Successive replacements in a nanobody against an NTF2 fold immunity protein

The target is the NTF2 fold immunity protein domain-containing protein of Acinetobacter shaoyimingii, possibly one domain of it: MTYSLEQSHDTWMNAYYLGKIDILKKYEHPHLKVLFRDSGIIETQLDRYERIRHAIQNGVWKPKKYDIDIEEFEYNEQNTRCKISMKSANGRLILEELWTFEASWKILALNV

The starting nanobody, numbered sequentially along its chain, is: QVQLQESGGGLVQAGGSLRLSCAASGYTSGIDFVGWYRQAPGKEREFVAAILGGDIIYYADSVKGRFTISRDNAKNTVYLQMNSLKPEDTAVYYCAANTTTSSSDLYWGQGTQVTVSS

Folding the sequences together gives this model.
Amino acid sequence: MTYSLEQSHDTWMNAYYLGKIDILKKYEHPHLKVLFRDSGIIETQLDRYERIRHAIQNGVWKPKKYDIDIEEFEYNEQNTRCKISMKSANGRLILEELWTFEASWKILALNV
Amino acid sequence: QVQLQESGGGLVQAGGSLRLSCAASGYTSGIDFVGWYRQAPGKEREFVAAILGGDIIYYADSVKGRFTISRDNAKNTVYLQMNSLKPEDTAVYYCAANTTTSSSDLYWGQGTQVTVSS
């Protein structure tokens, strides 16, 4: 079954919050890059899973829960990529995601 | 294997402009992350701007509205257009890229000096 982008996004976010790496792998592109905008550090998919796994094992996995009020979807012409911009109520950008569709929707880039 | 070559640095007066280029070679798939970083003498290297997945562009707060990152895929080149330059922008500017799934390590260029006189 192929989920919509919104279903994929919701499932992915819940998996991240709960630290469910096996589910994250289904929605994250192997070439995913995460930019931590305060530090400029980038993280690949593999290092991301090791960080999450380590935190879960030590009982310290406490991912930041964002207070998102506005989600803006910007699709390319072919509807095979979508940039999701998530903002606070006053329009401040909180994070951005780039999703790509091949056989299913997978996140390819995340700016936190 | 990936090689990055910066160019376009130099000496410019405050308020001036420069365009940096980063030519990429030695890769066989798309570069999923490319960014610009800078390091001033005695300071840690800091993030300036990046393109993620070819579509998400992000800037450090200190350069927003003054710097523009762009990519020319036909030339395998990333640009940093720097306008309204200030003396505090003086630094060695580095192009960096990540093309792997197994490591968060960046491939780095050699750097190009930007000096902004008051």

All structures and binding effects here are model predictions, and experiments might show something different.

The first variant is p.Gly53Pro/p.Ser102Lys. In CDR2, the backbone of Gly53 hydrogen-bonds to the target's Arg81, while Ser102 in CDR3 only grazes target Thr44, Leu46 and Asp47. Against the starting design, the predicted advantage goes to the variant, which becomes the template. Pro53 packs against target Lys33 and Leu108, and Lys102 rests on Leu46 while bonding to Thr44 through its backbone. Proline may both stiffen the loop and add nonpolar surface, though either replacement could be responsible.

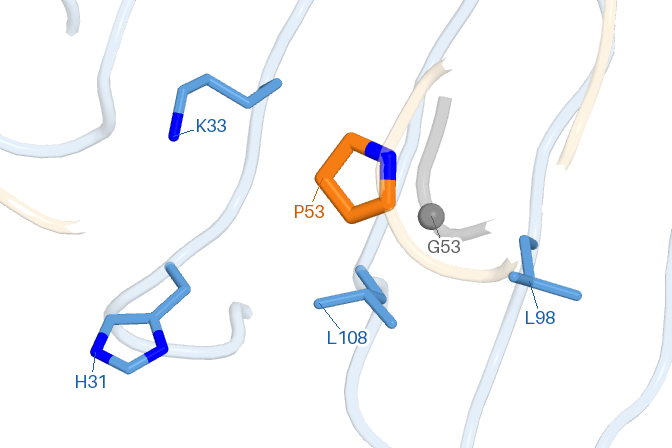
The p.Gly53Pro replacement near target His31, Lys33, Leu98 and Leu108, with the old side chain gray, the new one orange and target residues blue. The close-ups each come from a single predicted structure, whose polar contacts are dashed; some don't hold up in repeat predictions, and the text doesn't count them.

Next comes p.Asp32Asn/p.Gly54Asp/p.Thr100Ser. Asp32 in CDR1 forms a salt bridge with target Lys33, Gly54 in CDR2 lies loosely beside Arg81, Leu98 and Leu108, and Thr100 in CDR3 leans on His31. In this variant, the modelled interaction is greatly weakened. Asn32 and the Ser100 backbone bond to target Lys33, and Asp54 pairs with Arg81, but the binder's Leu52 leaves target Leu35 and Ala109. The new salt bridge may come at the cost of CDR2's nonpolar fit.

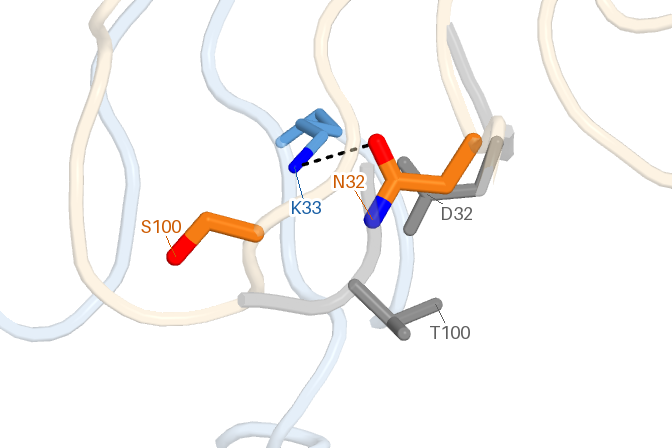
The p.Thr100Ser and p.Asp32Asn replacements at target Lys33, with the old binder laid onto the new pose.

In p.Gly54Glu/p.Ser104Ala, the same glycine changes along with CDR3's Ser104, which hydrogen-bonds to target Thr44 and Asp47. What this produces is much weaker predicted binding. Glu54 pairs with target Arg81, yet the binder's Leu52 and Pro53 lose packing, and Ala104, lacking a hydroxyl, merely rests on target Ile42. Both losses plausibly contribute.

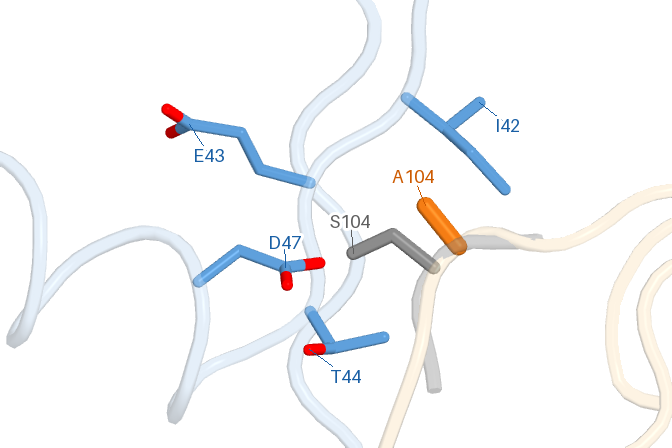
The p.Ser104Ala replacement beside target Ile42, Glu43, Thr44 and Asp47.

The replacement p.Asn98Gln lengthens a CDR3 amide that bonds to target Lys33 and packs against both it and Ile42. It seems from the model that this variant binds less strongly than the template. Gln98 keeps target Lys33 but loses Ile42, and the binder's Ser104 gives up a bond to Thr44. In this setting, the extra methylene may unsettle the loop.

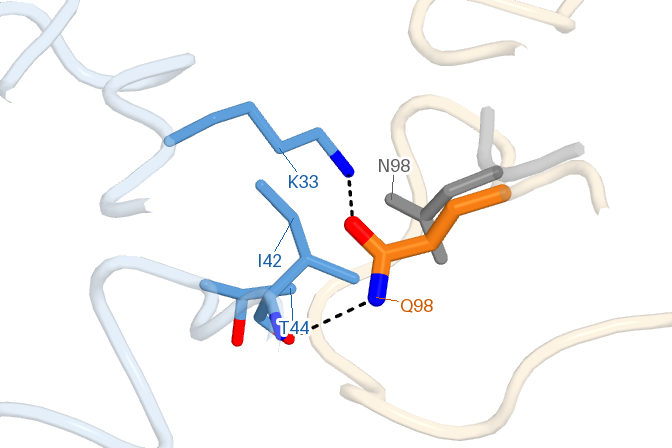
The p.Asn98Gln replacement among target Lys33, Ile42 and Thr44.

With p.Ser104His, only the serine linking target Thr44 and Asp47 changes. The computed effect on binding is unfavorable. His104 bonds to and packs against target Asp47 but no longer holds Thr44, which suggests that a small hydroxyl can serve both partners where a ring cannot.

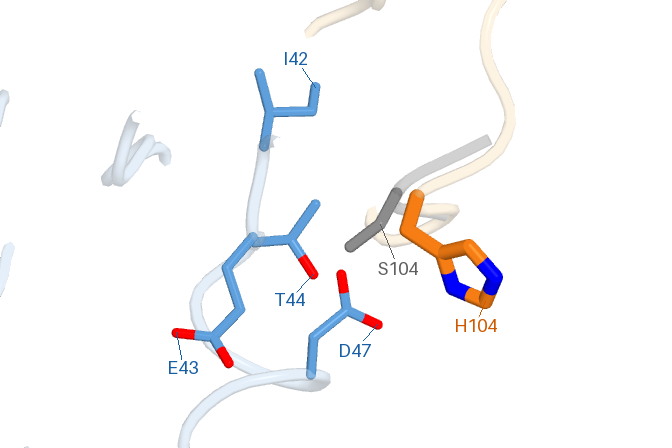
The p.Ser104His replacement beside target Ile42, Glu43, Thr44 and Asp47.

The variant p.Pro53Trp/p.Thr99Ile/p.Ser104Glu alters the proline on target Lys33 and Leu108, a CDR3 threonine whose backbone bonds to Lys33, and that same serine. Should it be adopted, the target is expected to be held far more weakly. No reliable pose emerges, so any explanation is tentative: tryptophan may crowd the proline's site, and glutamate may repel target Asp47.

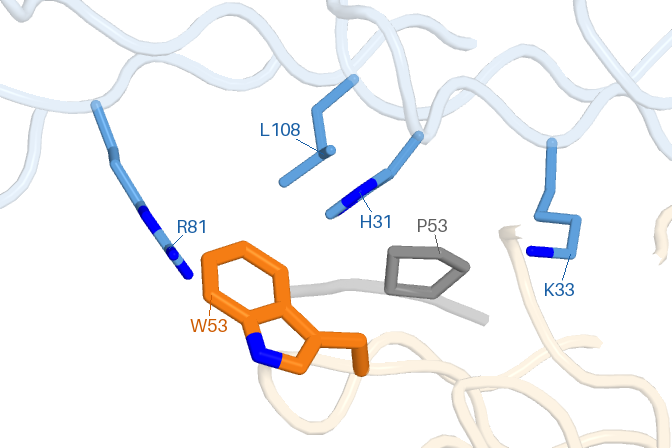
The p.Pro53Trp replacement near target His31, Lys33, Arg81 and Leu108, with the variant laid onto the earlier design's pose.

In p.Phe33Ile/p.Ile56Trp/p.Asn98Gln, the outgoing residues are CDR1's Phe33, on target Ile42; CDR2's Ile56, on Leu98; and Asn98, on Lys33 and Ile42. Here the prediction favors the variant, and all three replacements enter the template. Trp56 spreads across target Lys83, Glu96, Glu97, Leu98, Ala109 and Leu110, a strand surface that seems suited to a broad ring. Ile33 makes no lasting contact, but the binder's Val34 and Leu52 now reach target Ile42, and Gln98 bonds to its backbone as well as to Lys33. Since glutamine alone was unfavorable, its value may depend on its companions, perhaps on room left by the phenylalanine.

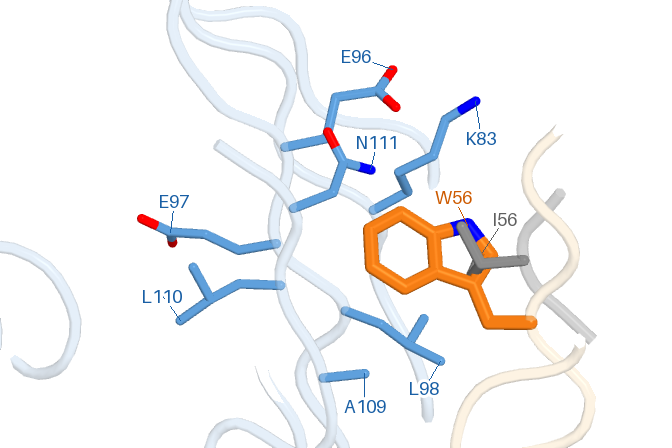
The p.Ile56Trp replacement over target Lys83, Glu96, Glu97, Leu98, Ala109, Leu110 and Asn111.

The next variant, p.Tyr58Trp/p.Gln98Met/p.Ser104Lys, changes CDR2's Tyr58, which lies on target Leu35, Arg37 and Asn111, together with the hydrogen-bonding Gln98 and Ser104. The predicted interaction is severely weakened. Trp58 adds target Leu93, but Met98 packs without bonding and Lys104 finds no stable partner, even with Asp47 nearby. The lost CDR3 hydrogen bonds are a likely cause.

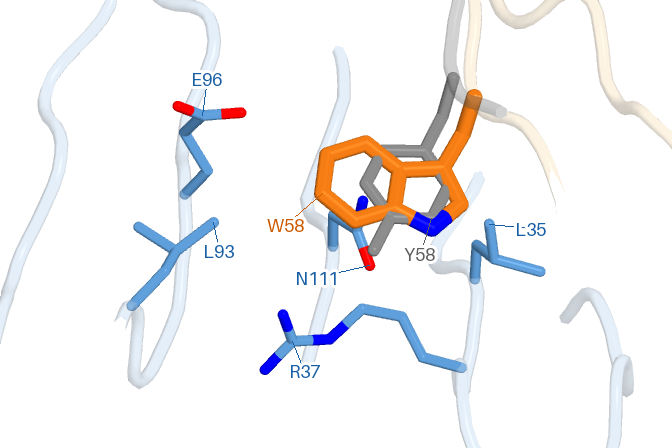
The p.Tyr58Trp replacement near target Leu35, Arg37, Leu93, Glu96 and Asn111.

The replacement p.Thr101Tyr concerns a CDR3 residue that touches target His31 and bonds through its backbone to Thr44 and Leu46. The result is essentially unaltered predicted binding, and the template stays. Tyr101 packs against and bonds to target His31, perhaps offsetting the backbone bonds it loses.

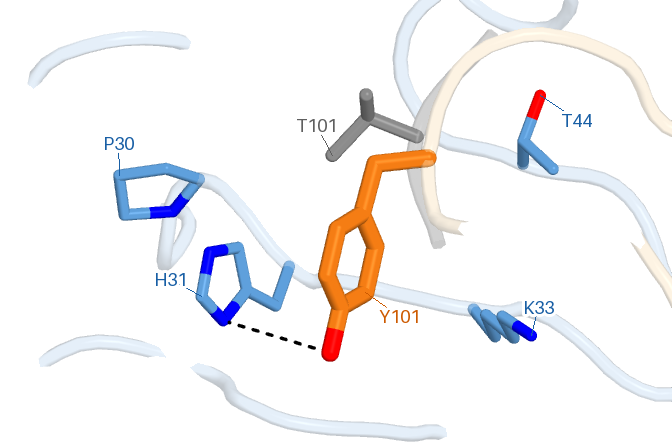
The p.Thr101Tyr replacement near target Pro30, His31, Lys33 and Thr44.

In p.Trp56Ile/p.Lys102Ser, the tryptophan on the target's strands and the lysine whose backbone bonds to target Thr44 both revert. This variant appears, in the model, to bind far less strongly than the template. Ser102 keeps the backbone bond, whereas Ile56 covers only target Leu98 and Ala109, and the Gly54 backbone loses a bond it had formed to Arg81. That points to the missing ring, without isolating it.

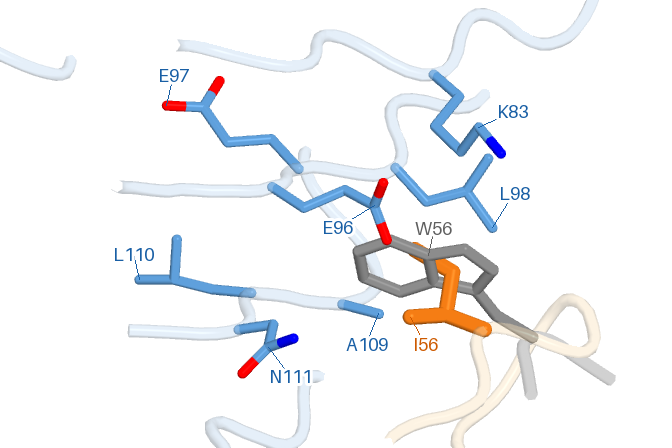
The p.Trp56Ile replacement over target Lys83, Glu96, Glu97, Leu98, Ala109, Leu110 and Asn111.

The variant p.Gly54Val/p.Gln98Val/p.Thr100His replaces the glycine bonded to target Arg81, the glutamine bonded to Lys33 and Ile42, and the threonine on His31. Its computed effect is strongly unfavorable. His100 adds a bond to target Lys33, but Val54 only packs on Arg81 and Leu98, and Val98 on Lys33 and Thr44. The binder's Leu52 also leaves target Leu35 and Ile42. Nonpolar contact seems a poor substitute for the original bonds.

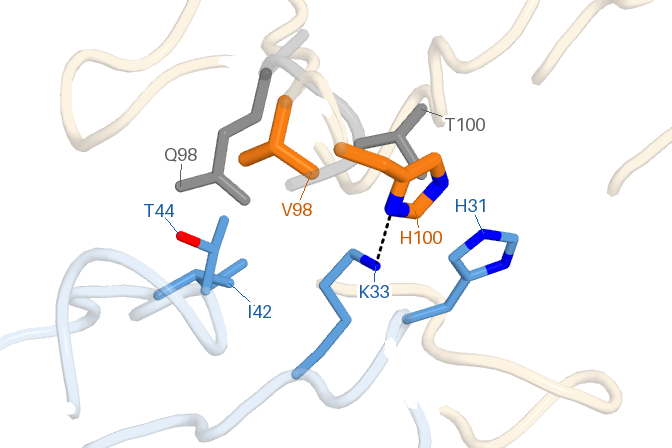
The p.Gln98Val and p.Thr100His replacements among target His31, Lys33, Ile42 and Thr44.

With p.Asp32Asn/p.Thr101Ser, the changes fall on an aspartate that now just brushes target Lys33 and on the threonine beside His31. If they are adopted, the target is predicted to be held about equally tightly, so the template is retained. Asn32 remains marginal and Ser101 has no consistent contact, suggesting that neither side chain bears much load.

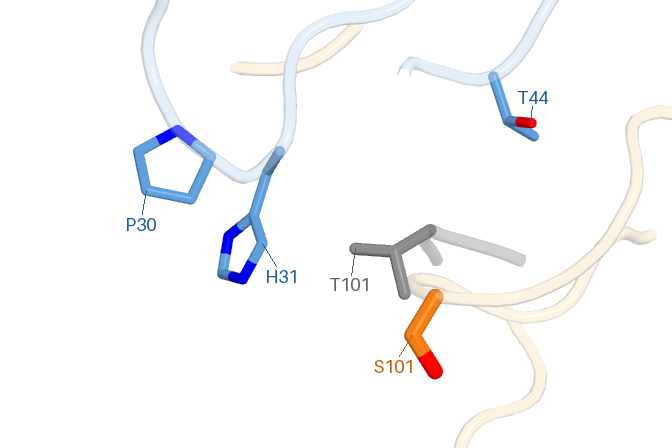
The p.Thr101Ser replacement near target Pro30, His31 and Thr44.

In p.Val34Ile/p.Gly54Gln/p.Lys102Asn, CDR1's Val34 starts on target Ile42, while the backbones of Gly54 and Lys102 bond to Arg81 and Thr44. The predicted advantage lies heavily with the template. Ile34 and Asn102 hardly reach the target. Gln54 keeps the bond to target Arg81 and adds Leu108, yet the binder's Leu52 again loses Leu35 and Ile42. A side chain at position 54 may displace CDR2 even when that bond survives.

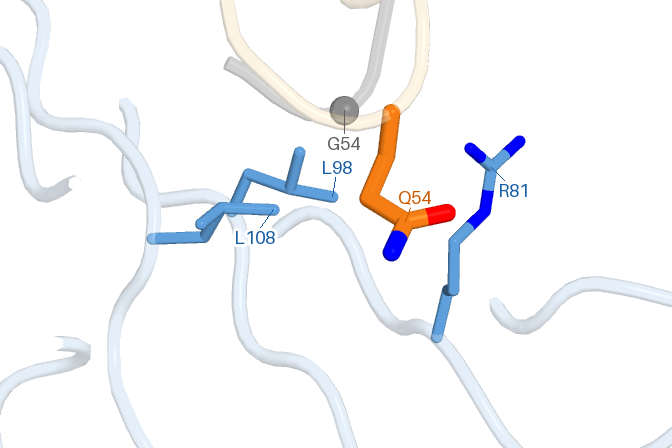
The p.Gly54Gln replacement beside target Arg81, Leu98 and Leu108.

The variant p.Asp32Arg/p.Leu52Val/p.Thr101Arg changes the residues beside target Lys33 and His31, plus the CDR2 leucine on Leu35, Ile42 and Ala109. The modelled interaction is greatly weakened, and the complex cannot be placed with confidence. Arginines near target Lys33 could be repelled, and valine may be too short for the hydrophobic patch, but both ideas are conjecture.

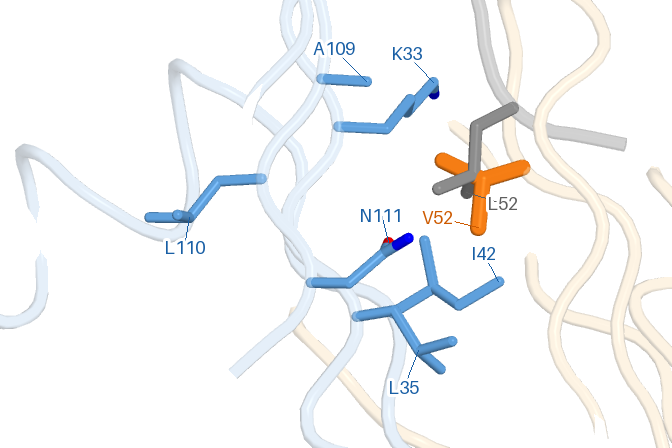
The p.Leu52Val replacement near target Lys33, Leu35, Ile42, Ala109, Leu110 and Asn111.

The replacement p.Tyr58Asn removes the ring lying on target Leu35, Arg37 and Asn111. What it produces is tighter predicted binding, and it joins the template. Asn58 still touches target Leu35 and now hydrogen-bonds to Asn111. This site apparently rewards a polar partner for that amide more than aromatic bulk.

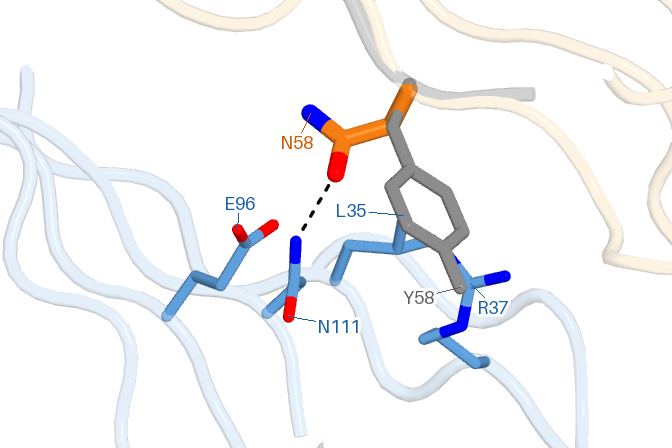
The p.Tyr58Asn replacement near target Leu35, Arg37, Glu96 and Asn111.

Next, p.Leu52Met/p.Asn58Ser/p.Lys102Gly changes that asparagine, the leucine on the target's hydrophobic patch, and the lysine at target Thr44. The variant seems to bind about as strongly as the template in the model and is not carried forward. Met52 keeps the leucine's partners and adds target Lys33 and Val34, Ser58 still bonds to Asn111, and Gly102 retains the backbone bond. Each probably preserves what matters, implying that the lysine side chain is dispensable here.

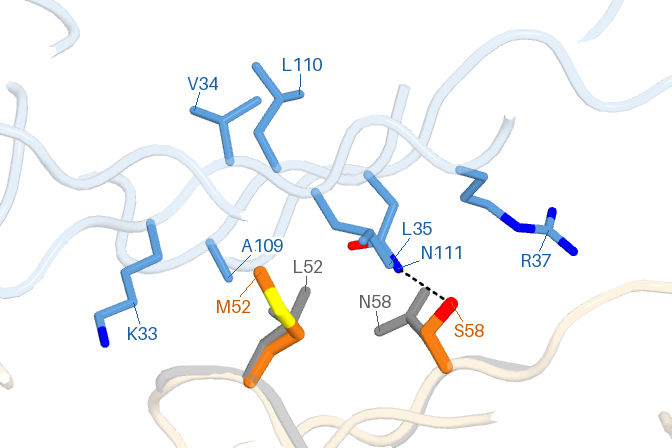
The p.Leu52Met and p.Asn58Ser replacements among target Lys33, Val34, Leu35, Arg37, Ala109, Leu110 and Asn111.

With p.Asn58Gln, the amide touching target Leu35 and Asn111 grows by one carbon. The computed effect is essentially nil, and asparagine stays. Gln58 keeps both partners and adds a bond to target Arg37, so the contacts do not explain the lack of gain.

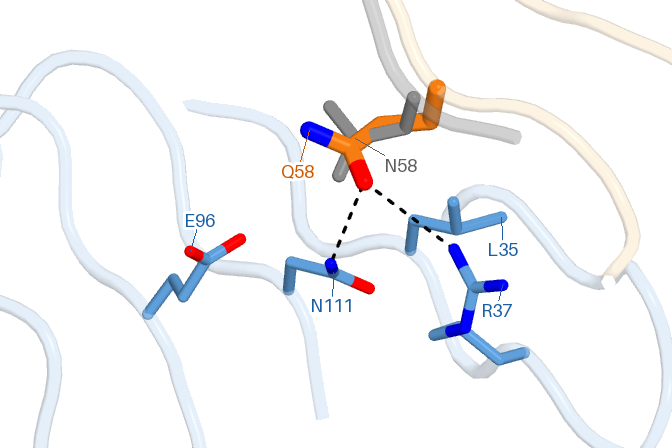
The p.Asn58Gln replacement near target Leu35, Arg37, Glu96 and Asn111.

In p.Pro53Thr/p.Trp56Ile/p.Thr100Arg, the outgoing residues are the proline on target Lys33 and Leu108, the tryptophan across the strands, and the threonine on His31. Were these changes adopted, the predicted hold on the target would be far weaker. Arg100 stays on target His31, but Thr53 trades Lys33 for Leu98, and Ile56 misses Glu97 and Leu110. The binder's Leu52 and framework Phe47 both leave target Leu35, suggesting a wider shift once proline and tryptophan are gone.

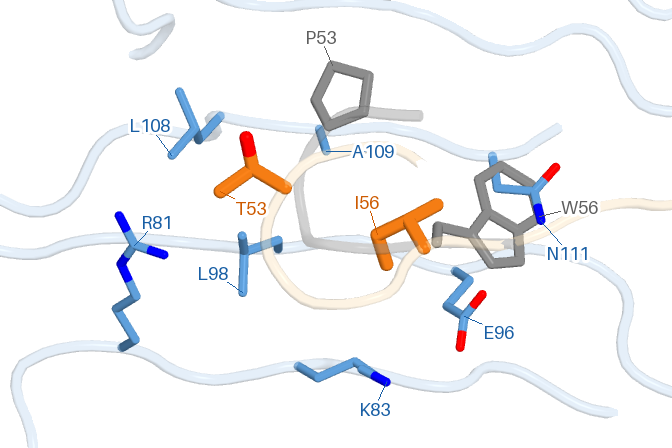
The p.Trp56Ile and p.Pro53Thr replacements near target Arg81, Lys83, Glu96, Leu98, Leu108, Ala109 and Asn111, with the old binder laid onto the new pose.

The variant p.Gly54Leu/p.Gln98Asn/p.Ser103Ala alters the glycine at target Arg81, the glutamine at Lys33 and Ile42, and a CDR3 serine that skims Thr44 and Asp47. The prediction strongly favors the template. Leu54 packs on target Arg81, Leu98 and Leu108 without the backbone bond, and Ala103 touches Leu46. Asn98 holds only target Lys33, and the binder's Ser104 loses its bonds to Thr44. The added packing probably cannot repay these hydrogen bonds.

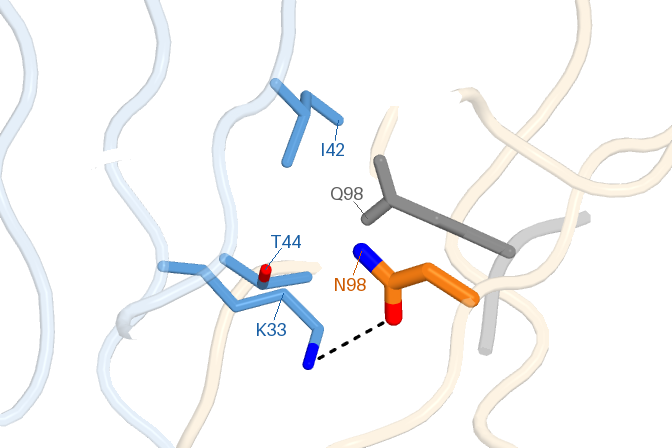
The p.Gln98Asn replacement among target Lys33, Ile42 and Thr44.

The best design overall carries p.Phe33Ile/p.Gly53Pro/p.Ile56Trp/p.Tyr58Asn/p.Asn98Gln/p.Ser102Lys and is predicted to bind far better than the start, with a confidently modelled interface. Its sequence is: QVQLQESGGGLVQAGGSLRLSCAASGYTSGIDIVGWYRQAPGKEREFVAAILPGDWINYADSVKGRFTISRDNAKNTVYLQMNSLKPEDTAVYYCAAQTTTKSSDLYWGQGTQVTVSS

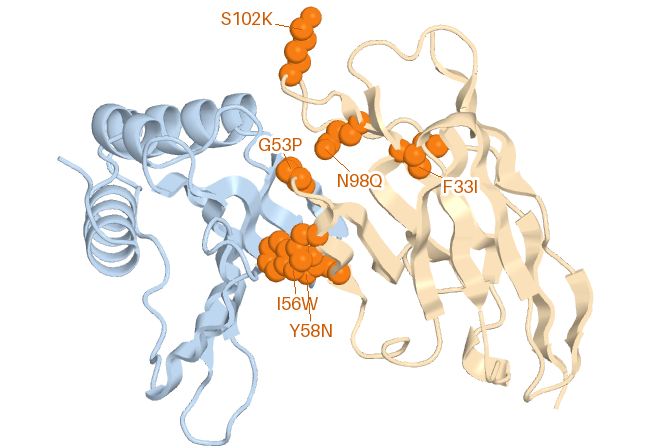
The whole final complex, with the target pale blue, the binder pale orange and side chains that differ from the start as orange spheres.

For this target, the predictions favor a CDR2 fitted closely to the strands: leucine or methionine at 52 on target Leu35, Ile42 and Ala109, proline at 53 against Lys33 and Leu108, and tryptophan at 56 across the surface around Leu98. Position 58 prefers a modest polar side chain that bonds to target Asn111. In the framework, Tyr37 bonds to target Gly40, Phe47 covers Leu35, and Asp61 pairs with Arg37.

In CDR3 they favor hydrogen bonds: serine at 104 for target Thr44 and Asp47, and an amide at 98 for Lys33, with glutamine supported only alongside Ile33 and Trp56. Binder positions 32, 101 and 102 tolerate some variation. The changes to avoid are shrinking Trp56, replacing Ser104, making position 98 nonpolar, and adding any side chain at 54, although only Ser104 was varied in isolation. Every variant lacking Gly54 is predicted to bind much more weakly, even those that gain a salt bridge to target Arg81.